# Nanobody substitutions against a VapC family toxin

The target was a type II toxin-antitoxin system VapC family toxin from the Terrabacteria group.

Target sequence: MKIVLDTNVLSELMKPQGSQTVKSWVAAQPRENLFTTSINQAEILGGIAIMPEGKRSKALQELAQAMFTEDFAGQILVFDSDSANCFAQITSDRRKKGKPIA

Starting nanobody, numbered sequentially along the chain: EVQLVESGGGLVRAGGSLRLSCAASLRDPSIRIIAMGWFRQDPGKEREFVAAIKWRLGLTSYPDSVKGRFTISKDNARNAVYLQMNNLKPEDTAVYYCAVEILSSRRRGEYDYWGQGTQVTVSS

Modelled complex:
Amino acid sequence: MKIVLDTNVLSELMKPQGSQTVKSWVAAQPRENLFTTSINQAEILGGIAIMPEGKRSKALQELAQAMFTEDFAGQILVFDSDSANCFAQITSDRRKKGKPIA
Amino acid sequence: EVQLVESGGGLVRAGGSLRLSCAASLRDPSIRIIAMGWFRQDPGKEREFVAAIKWRLGLTSYPDSVKGRFTISKDNARNAVYLQMNNLKPEDTAVYYCAVEILSSRRRGEYDYWGQGTQVTVSS
């Protein structure tokens, strides 16, 4: 089952004190089923780019670059009309499953 | 391309602890590690997943049989992973294998290289 991770989930994964429930759930998924979008990538990288320069922002920049080029290699959906429709359907299915069951 | 060397196995009494180590030697410095993990196997049985850690994000996963007792951690500088095994039980007795997934265009989600294994024996 293909799963699209949005910016909020990606941000939780990058936080040392992020939700262990989210981290454990993502870690259990086959890597080939985990996708994100170029919009989510832009939001993550853009958010880091406006941070004050320092050890934290540099560490996050390195982490984000590695995450997108390695963990999501070939699994970043380019945003266009067709990708937007696919993204909405996958995201809706995940939220419905997560909300009623949680 | 990658050689894995496990260590830290041995004999321990039930309830005891052991710490396994696995170091990856990369022949080519351009090789990128995606994940490392531990598996275990009794003779004549299928390998059982024990723990995994995603290299960059540090995300960990465990089956229910070891969750809460085993902890995987990593040392990026040494390309090494560790398995802290607490509250060991006789059913944890097995040969433990280290495995690594590297970034590859031909396969995803599968471990590419395996170690020779280290014996863990838990006596009652």
């Amino acid at each position: 089952m293909k799963i699209v991770l949005d910016t909020n989930v990606l941000s939780e994964l990058m936080k040392p004190q992020g939700s262990q429930t989210v981290k454990s759930w993502v870690a259990a998924q086959p890597r080939e089923n985990l996708f994100t979008t170029s919009i989510n990538q832009a939001e993550i990288l853009g958010g880091i780019a406006i941070m004050p320069e320092g050890k934290r922002s540099k560490a996050l920049q390195e982490l984000a670059q590695a995450m997108f080029t390695e963990d999501f290699a070939g699994q970043i959906l380019v945003f266009d009309s067709d990708s937007a429709n696919c993204f909405a359907q996958i995201t809706s299915d995940r939220r419905k499953k997560g909300k009623p069951i949680a | 391309e990658v050689q894995l060397v496990e260590s830290g196995g041995g004999l321990v009494r039930a309830g005891g602890s052991l710490r396994l180590s696995c170091a990856a030697s990369l022949r080519d410095p351009s090789i990128r590690i995606i994940a490392m993990g531990w598996f275990r196997q009794d003779p004549g049985k299928e390998r059982e997943f024990v723990a995994a850690i995603k290299w960059r994000l540090g995300l960990t996963s465990y089956p229910d049989s070891v969750k809460g007792r085993f902890t995987i951690s990593k040392d990026n500088a040494r390309n090494a992973v560790y398995l802290q095994m607490n509250n060991l039980k006789p059913e944890d007795t097995a040969v433990y294998y280290c495995a690594v997934e590297i970034l590859s265009s031909r396969r995803r989600g599968e471990y590419d290289y395996w170690g020779q294994g280290t014996q863990v024996t838990v006596s009652s």

All structures and outcomes here came from computational prediction, not measurement, and real binding may differ.

## Step 1

Three CDR2 substitutions were made: R to K at position 56, L to P at 59 and S to A at 61. Predicted affinity went down, and the parent sequence was kept. R56 had formed a salt bridge with target E70, L59 had packed against target K23 and V26, and S61 against target A27. The variant could not be placed reliably, leaving the cause unresolved.

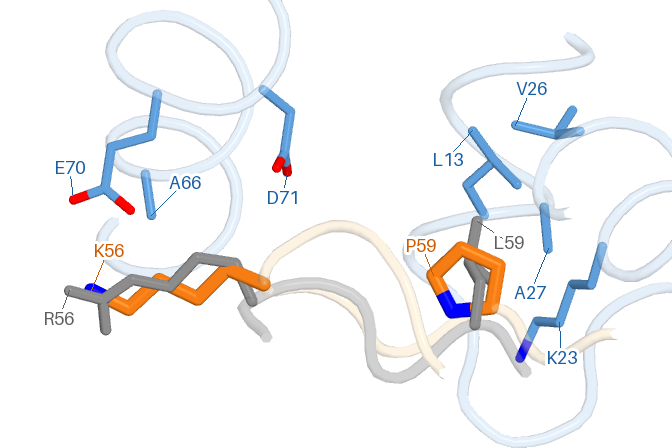
R to K at 56 and L to P at 59 near target K23, V26 and E70, with old side chains gray, new ones orange and target residues blue. In every panel, a dashed line is a polar contact in that particular model; the description keeps to bonds found in a majority of the models.

## Step 2

With A to D at position 35 (CDR1) and T to K at 60 (CDR2), the modelled target was engaged better than by the parent sequence. Both were carried forward. Neither explained the gain directly: position 35 still had no steady contact, and 60 still only grazed target A27. Binder R56, however, gained packing against target L63, M67 and D71, while binder L57 lost L63.

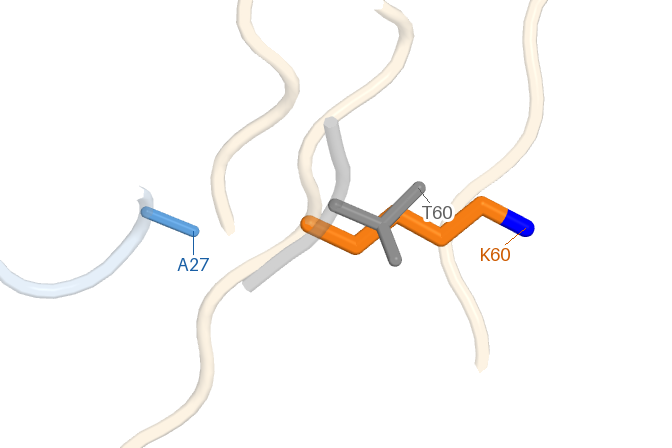
T to K at 60 beside target A27.

## Step 3

The takeaway for E to R at position 101 and G to S at 109, both in CDR3, was that predicted binding deteriorated. Neither was kept. E101 had formed a salt bridge with target R31, and arginine put a like charge there instead, a plausible source of repulsion. Position 109 skimmed target E32 before and after.

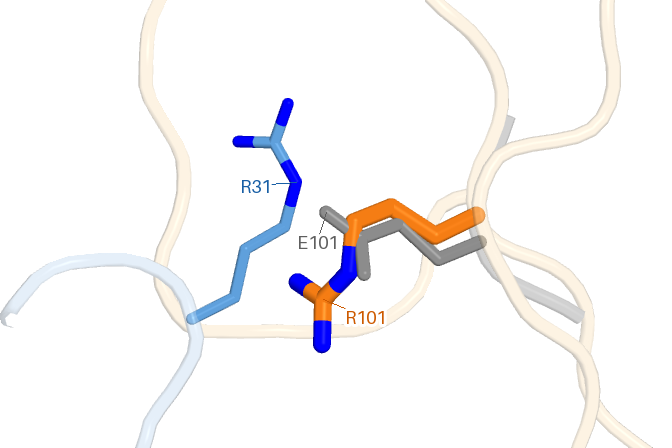
E to R at 101 beside target R31.

## Step 4

For R to Y at position 56 and L to V at 59, predicted affinity fell sharply, and the parent sequence stayed. No reliable pose emerged. Tyrosine could not supply R56's salt bridges to target E70 and D71, and the shorter valine may have fitted poorly against target L13, K23, V26 and A27.

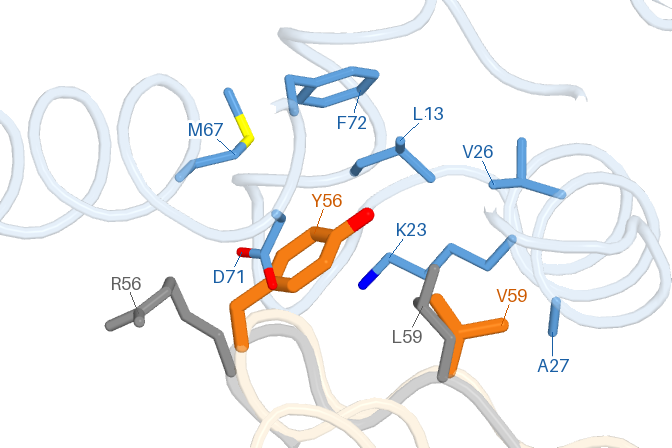
R to Y at 56 and L to V at 59, laid onto the earlier pose near target L13, V26, M67 and D71.

## Step 5

With K to L at position 54 (CDR2) and L to N at 103 (CDR3), the target was predicted to be engaged far better. This variant became the parent sequence. K54 had hydrogen-bonded to the backbone of target A27, whereas leucine packed against target R31. N103 gave up most of leucine's contact with target E70.

Elsewhere, binder D35 gained a salt bridge to target R31, and binder R108 reached the target's E70 backbone and D71, although binder I34, R56 and L59 each lost some packing. Removing a positive charge near R31 may have helped it pair with D35, but the two substitutions were not separated.

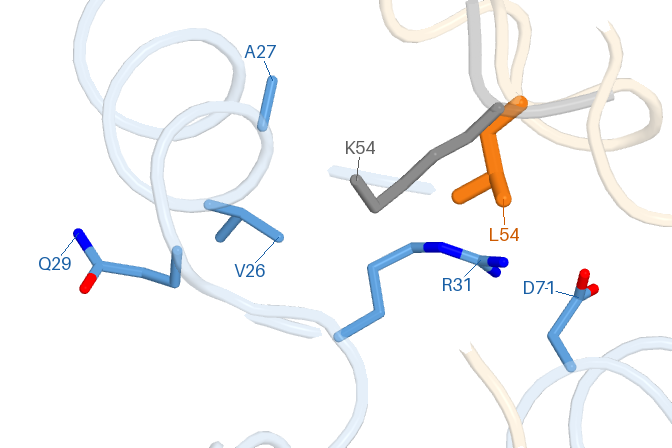
K to L at 54 near target A27, Q29 and R31.

## Step 6

After S to R at position 30 (CDR1), G to D at 58 (CDR2) and I to T at 102 (CDR3), predicted binding improved. All three were carried forward. None touched the target steadily before or after, so the contacts did not explain the gain.

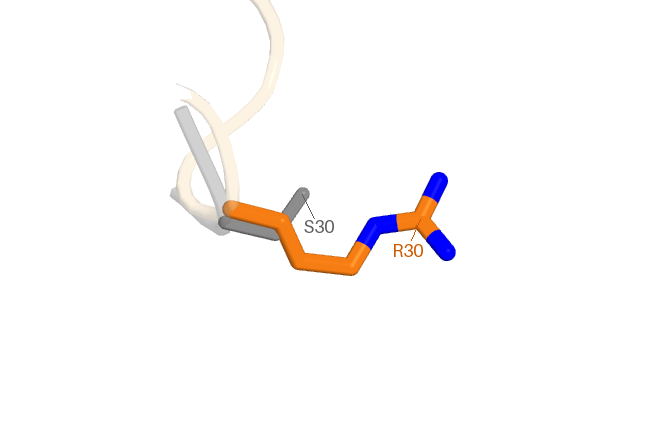
S to R at 30, with no target residue close enough to draw.

## Step 7

D to E at position 35, L to Y at 54 and R to T at 56 were combined. Predicted affinity dropped steeply, and the variant was discarded. Positions 35 and 54 kept their contacts with target R31. The short, neutral T56 touched only target A66, losing the salt bridges to E70 and D71 and the packing on L63 and M67. This made it the likeliest cause.

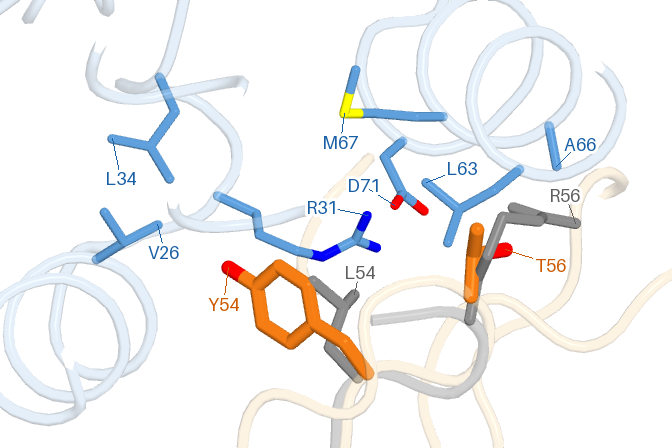
R to T at 56 and L to Y at 54 near target R31, A66, M67 and D71.

## Step 8

With L to W at position 57, L to V at 59 and K to W at 60, modelled engagement was far worse than for the parent sequence, which was retained. The variant found no dependable placement. The leucines had covered target L13, K23, V26 and M67, a largely nonpolar surface that may not have suited their replacements' shapes.

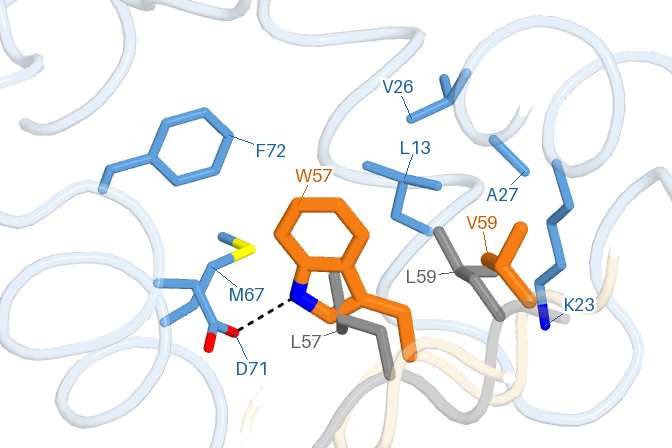
L to W at 57 and L to V at 59 near target L13, V26 and M67.

## Step 9

The result for L to I at position 54 and K to T at 60 was weaker predicted binding, so neither was adopted. Both positions kept their contacts, but packing was lost between binder R56 and target E70, and between binder L59 and target V26. Isoleucine's branching near the backbone may have shifted CDR2.

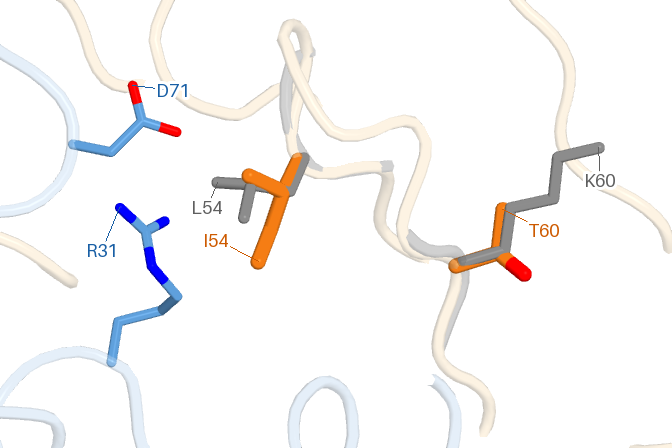
L to I at 54 and K to T at 60, with target R31 and D71.

## Step 10

For I to T at position 31 (CDR1), L to Q at 54 and K to T at 60, predicted affinity stayed about the same, and the parent sequence stood. Binder position 31 still made no steady contact, and Q54 packed against target R31 as leucine had. Target E70 lost its salt bridge with binder R32 and its packing with binder R56, at no evident net cost.

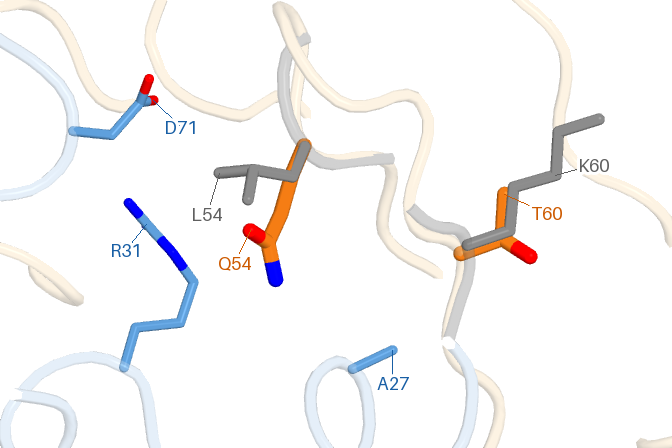
L to Q at 54 and K to T at 60 near target A27, R31 and D71.

## Step 11

With D to S at position 35, L to K at 59 and R to M at 108 (CDR3), predicted engagement was much poorer, and none was kept. No trustworthy pose remained. The substitutions removed the acid paired with target R31, put a positive charge where leucine had met target L13 and K23, and took away the arginine that hydrogen-bonded to the target's E70 backbone. Any could have contributed.

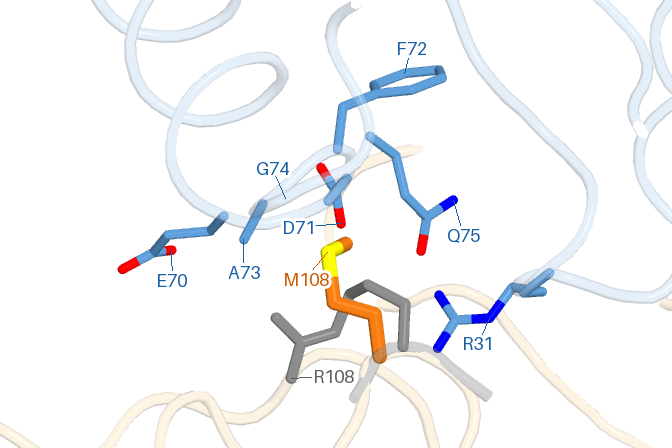
R to M at 108, laid onto the earlier pose near target E70, D71 and Q75.

## Step 12

After D to N at position 58 and S to Y at 104 (CDR3), predicted binding held about steady, and the parent sequence was left unchanged. Neither position had a lasting target contact in either form, consistent with the tolerance.

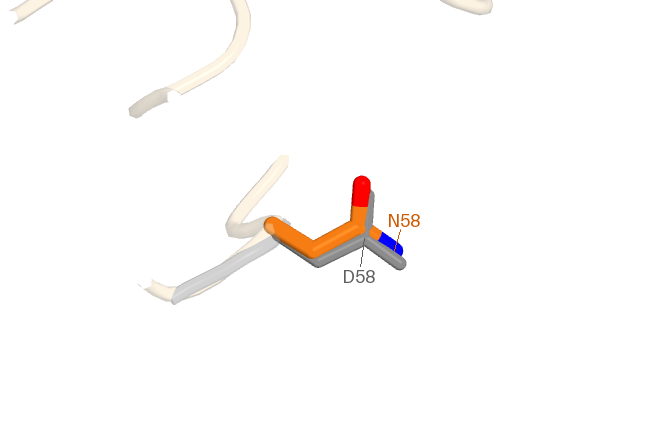
D to N at 58, with no target residue within drawing range.

## Step 13

For R to Y at position 56 and L to Y at 59, predicted affinity went down heavily, and the pair was dropped. The variant could not be positioned with confidence. As in step 4, the charge facing target E70 and D71 was gone, this time alongside a bulky ring replacing the leucine that had met target L13, K23 and V26.

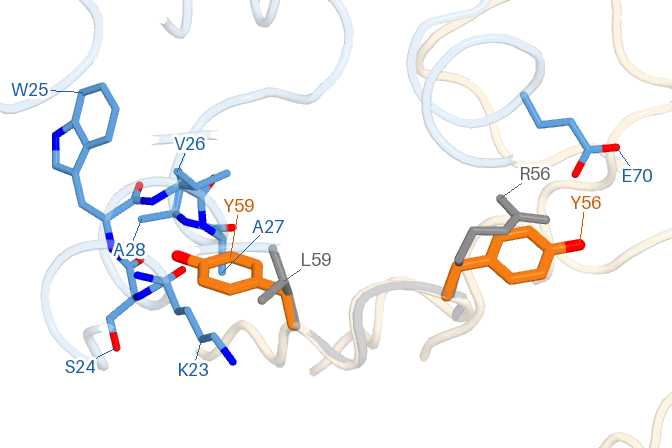
R to Y at 56 and L to Y at 59, laid onto the earlier pose near target K23, V26 and E70.

## Step 14

With I to V at position 34 (CDR1), L to I at 59 and E to D at 101, modelled engagement was far worse, and the parent sequence remained. Each chemically conservative substitution lost contact. V34 only brushed target E70 and D71, I59 traded target L13, K23 and V26 for A27, and D101 no longer bridged to target R31. Binder L57 also lost target L13. Length and branching appeared to matter even with the chemistry preserved.

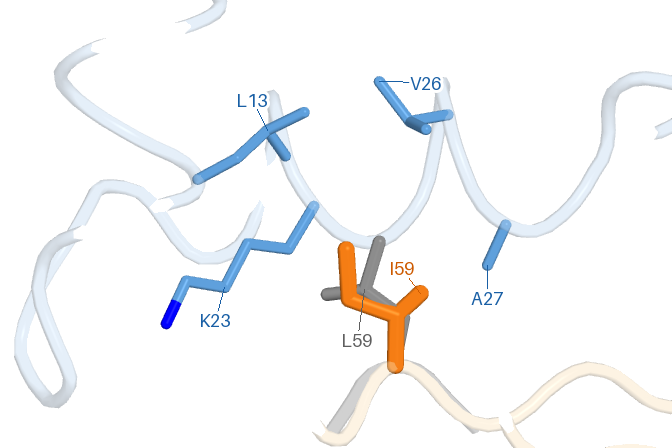
L to I at 59 near target L13, K23, V26 and A27.

## Step 15

The takeaway for E to Y at position 101, R to K at 106 and G to S at 109, all in CDR3, was a large deterioration in predicted binding. None was retained. Y101 packed against target R31 without the salt bridge, and binder L54 lost its packing there. K106 made no steady contact, S109 settled against target E32, and binder R108 rearranged its hydrogen bonds. As in step 3, losing the acid at 101 was a likely contributor.

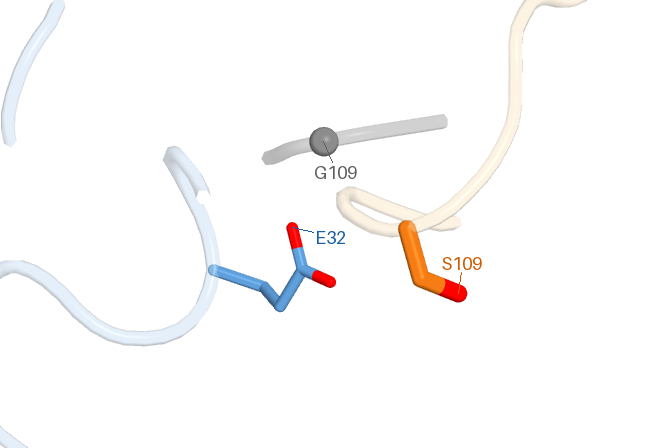
G to S at 109 beside target E32, with the old binder laid onto the new pose.

## Step 16

For L to Y at position 54 and N to W at 103, predicted affinity went down, so the parent sequence stayed. Y54 kept the packing against target R31 and added a hydrogen bond to it. However, W103 lost asparagine's slight contact with target E70, and binder R56 stopped packing against E70. The added bond evidently did not compensate.

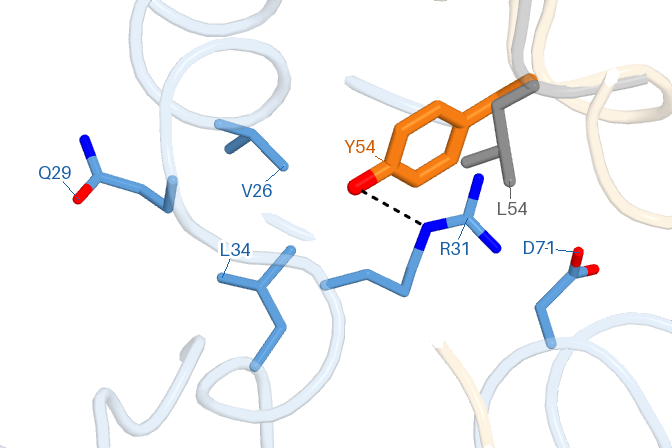
L to Y at 54 near target V26, Q29 and R31.

## Step 17

With R to P at position 32 and I to Y at 34, both in CDR1, the target was predicted to be engaged far less well. Both were rejected, and no reliable pose was obtained. The original residues had packed against target E70, with R32 also forming a salt bridge. Proline may have distorted the loop, or tyrosine crowded the interface.

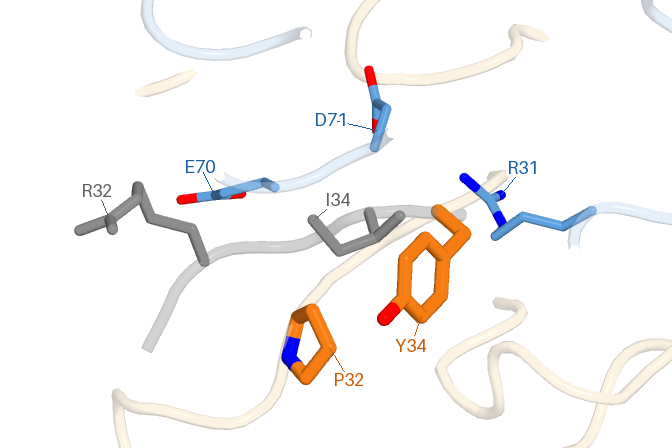
I to Y at 34 and R to P at 32 near target R31, E70 and D71.

## Step 18

After L to K at position 54 and K to T at 60, predicted binding deteriorated, and the parent sequence was kept. K54 hydrogen-bonded to the target backbone at A27 and Q29 and packed against target R31, while T60 still grazed A27. The packing that binder I34, R56 and L59 had lost in step 5 returned. However, binder D35 lost its salt bridge to R31, and binder R108 its packing on target D71 and Q75. Since T60 had been tolerated in step 10, lysine was the likelier cause.

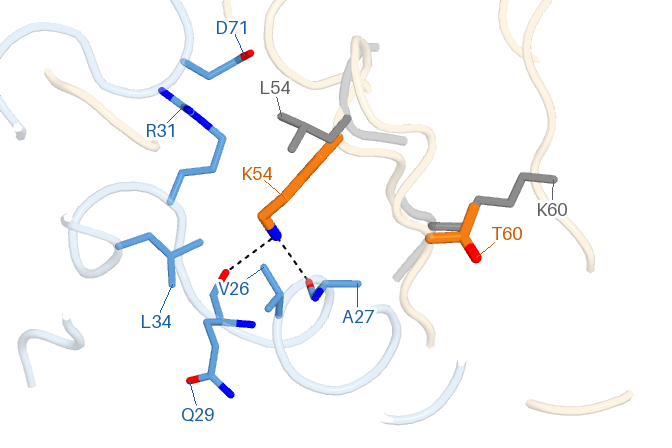
L to K at 54 and K to T at 60 near target A27, Q29 and R31.

## Final design

The best design came from step 6 and carried the substitutions of steps 2, 5 and 6. It was predicted to bind far better than the starting nanobody, with a confidently modelled interface.

Final sequence: EVQLVESGGGLVRAGGSLRLSCAASLRDPRIRIIDMGWFRQDPGKEREFVAAILWRLDLKSYPDSVKGRFTISKDNARNAVYLQMNNLKPEDTAVYYCAVETNSSRRRGEYDYWGQGTQVTVSS

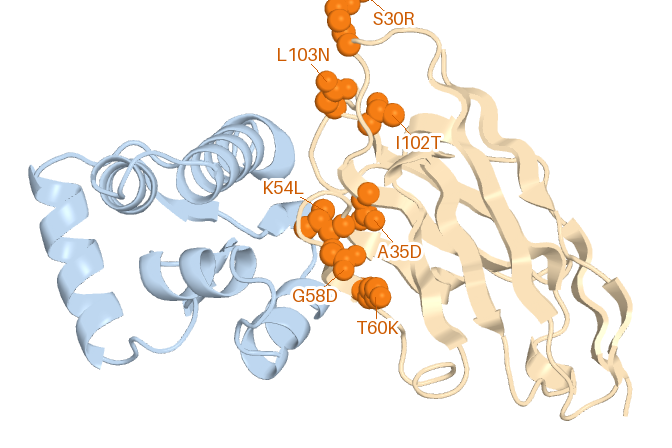
The final complex, with the target pale blue, the binder pale orange and side chains that differ from the start as orange spheres.

## What the predictions favored

Substitutions were always tested in groups, so these preferences are inferences.

Around target R31, the predictions favored acids at binder positions 35 and 101, with the longer glutamate at 101. They also favored a neutral side chain at 54, where leucine was retained and glutamine appeared tolerable. Variants with a positive charge at 54 or 101 fared worse.

At the acidic target pair E70 and D71, they favored arginine at binder position 56, which combined salt bridges with packing along target L63, A66 and M67. Binder R32, I34 and R108 supported this site.

Over target L13, K23, V26 and M67, they favored leucines at binder positions 57 and 59. Every variant that replaced R56 or L59 had weaker predicted binding, even with similar residues, so changes to those two were the clearest ones to avoid.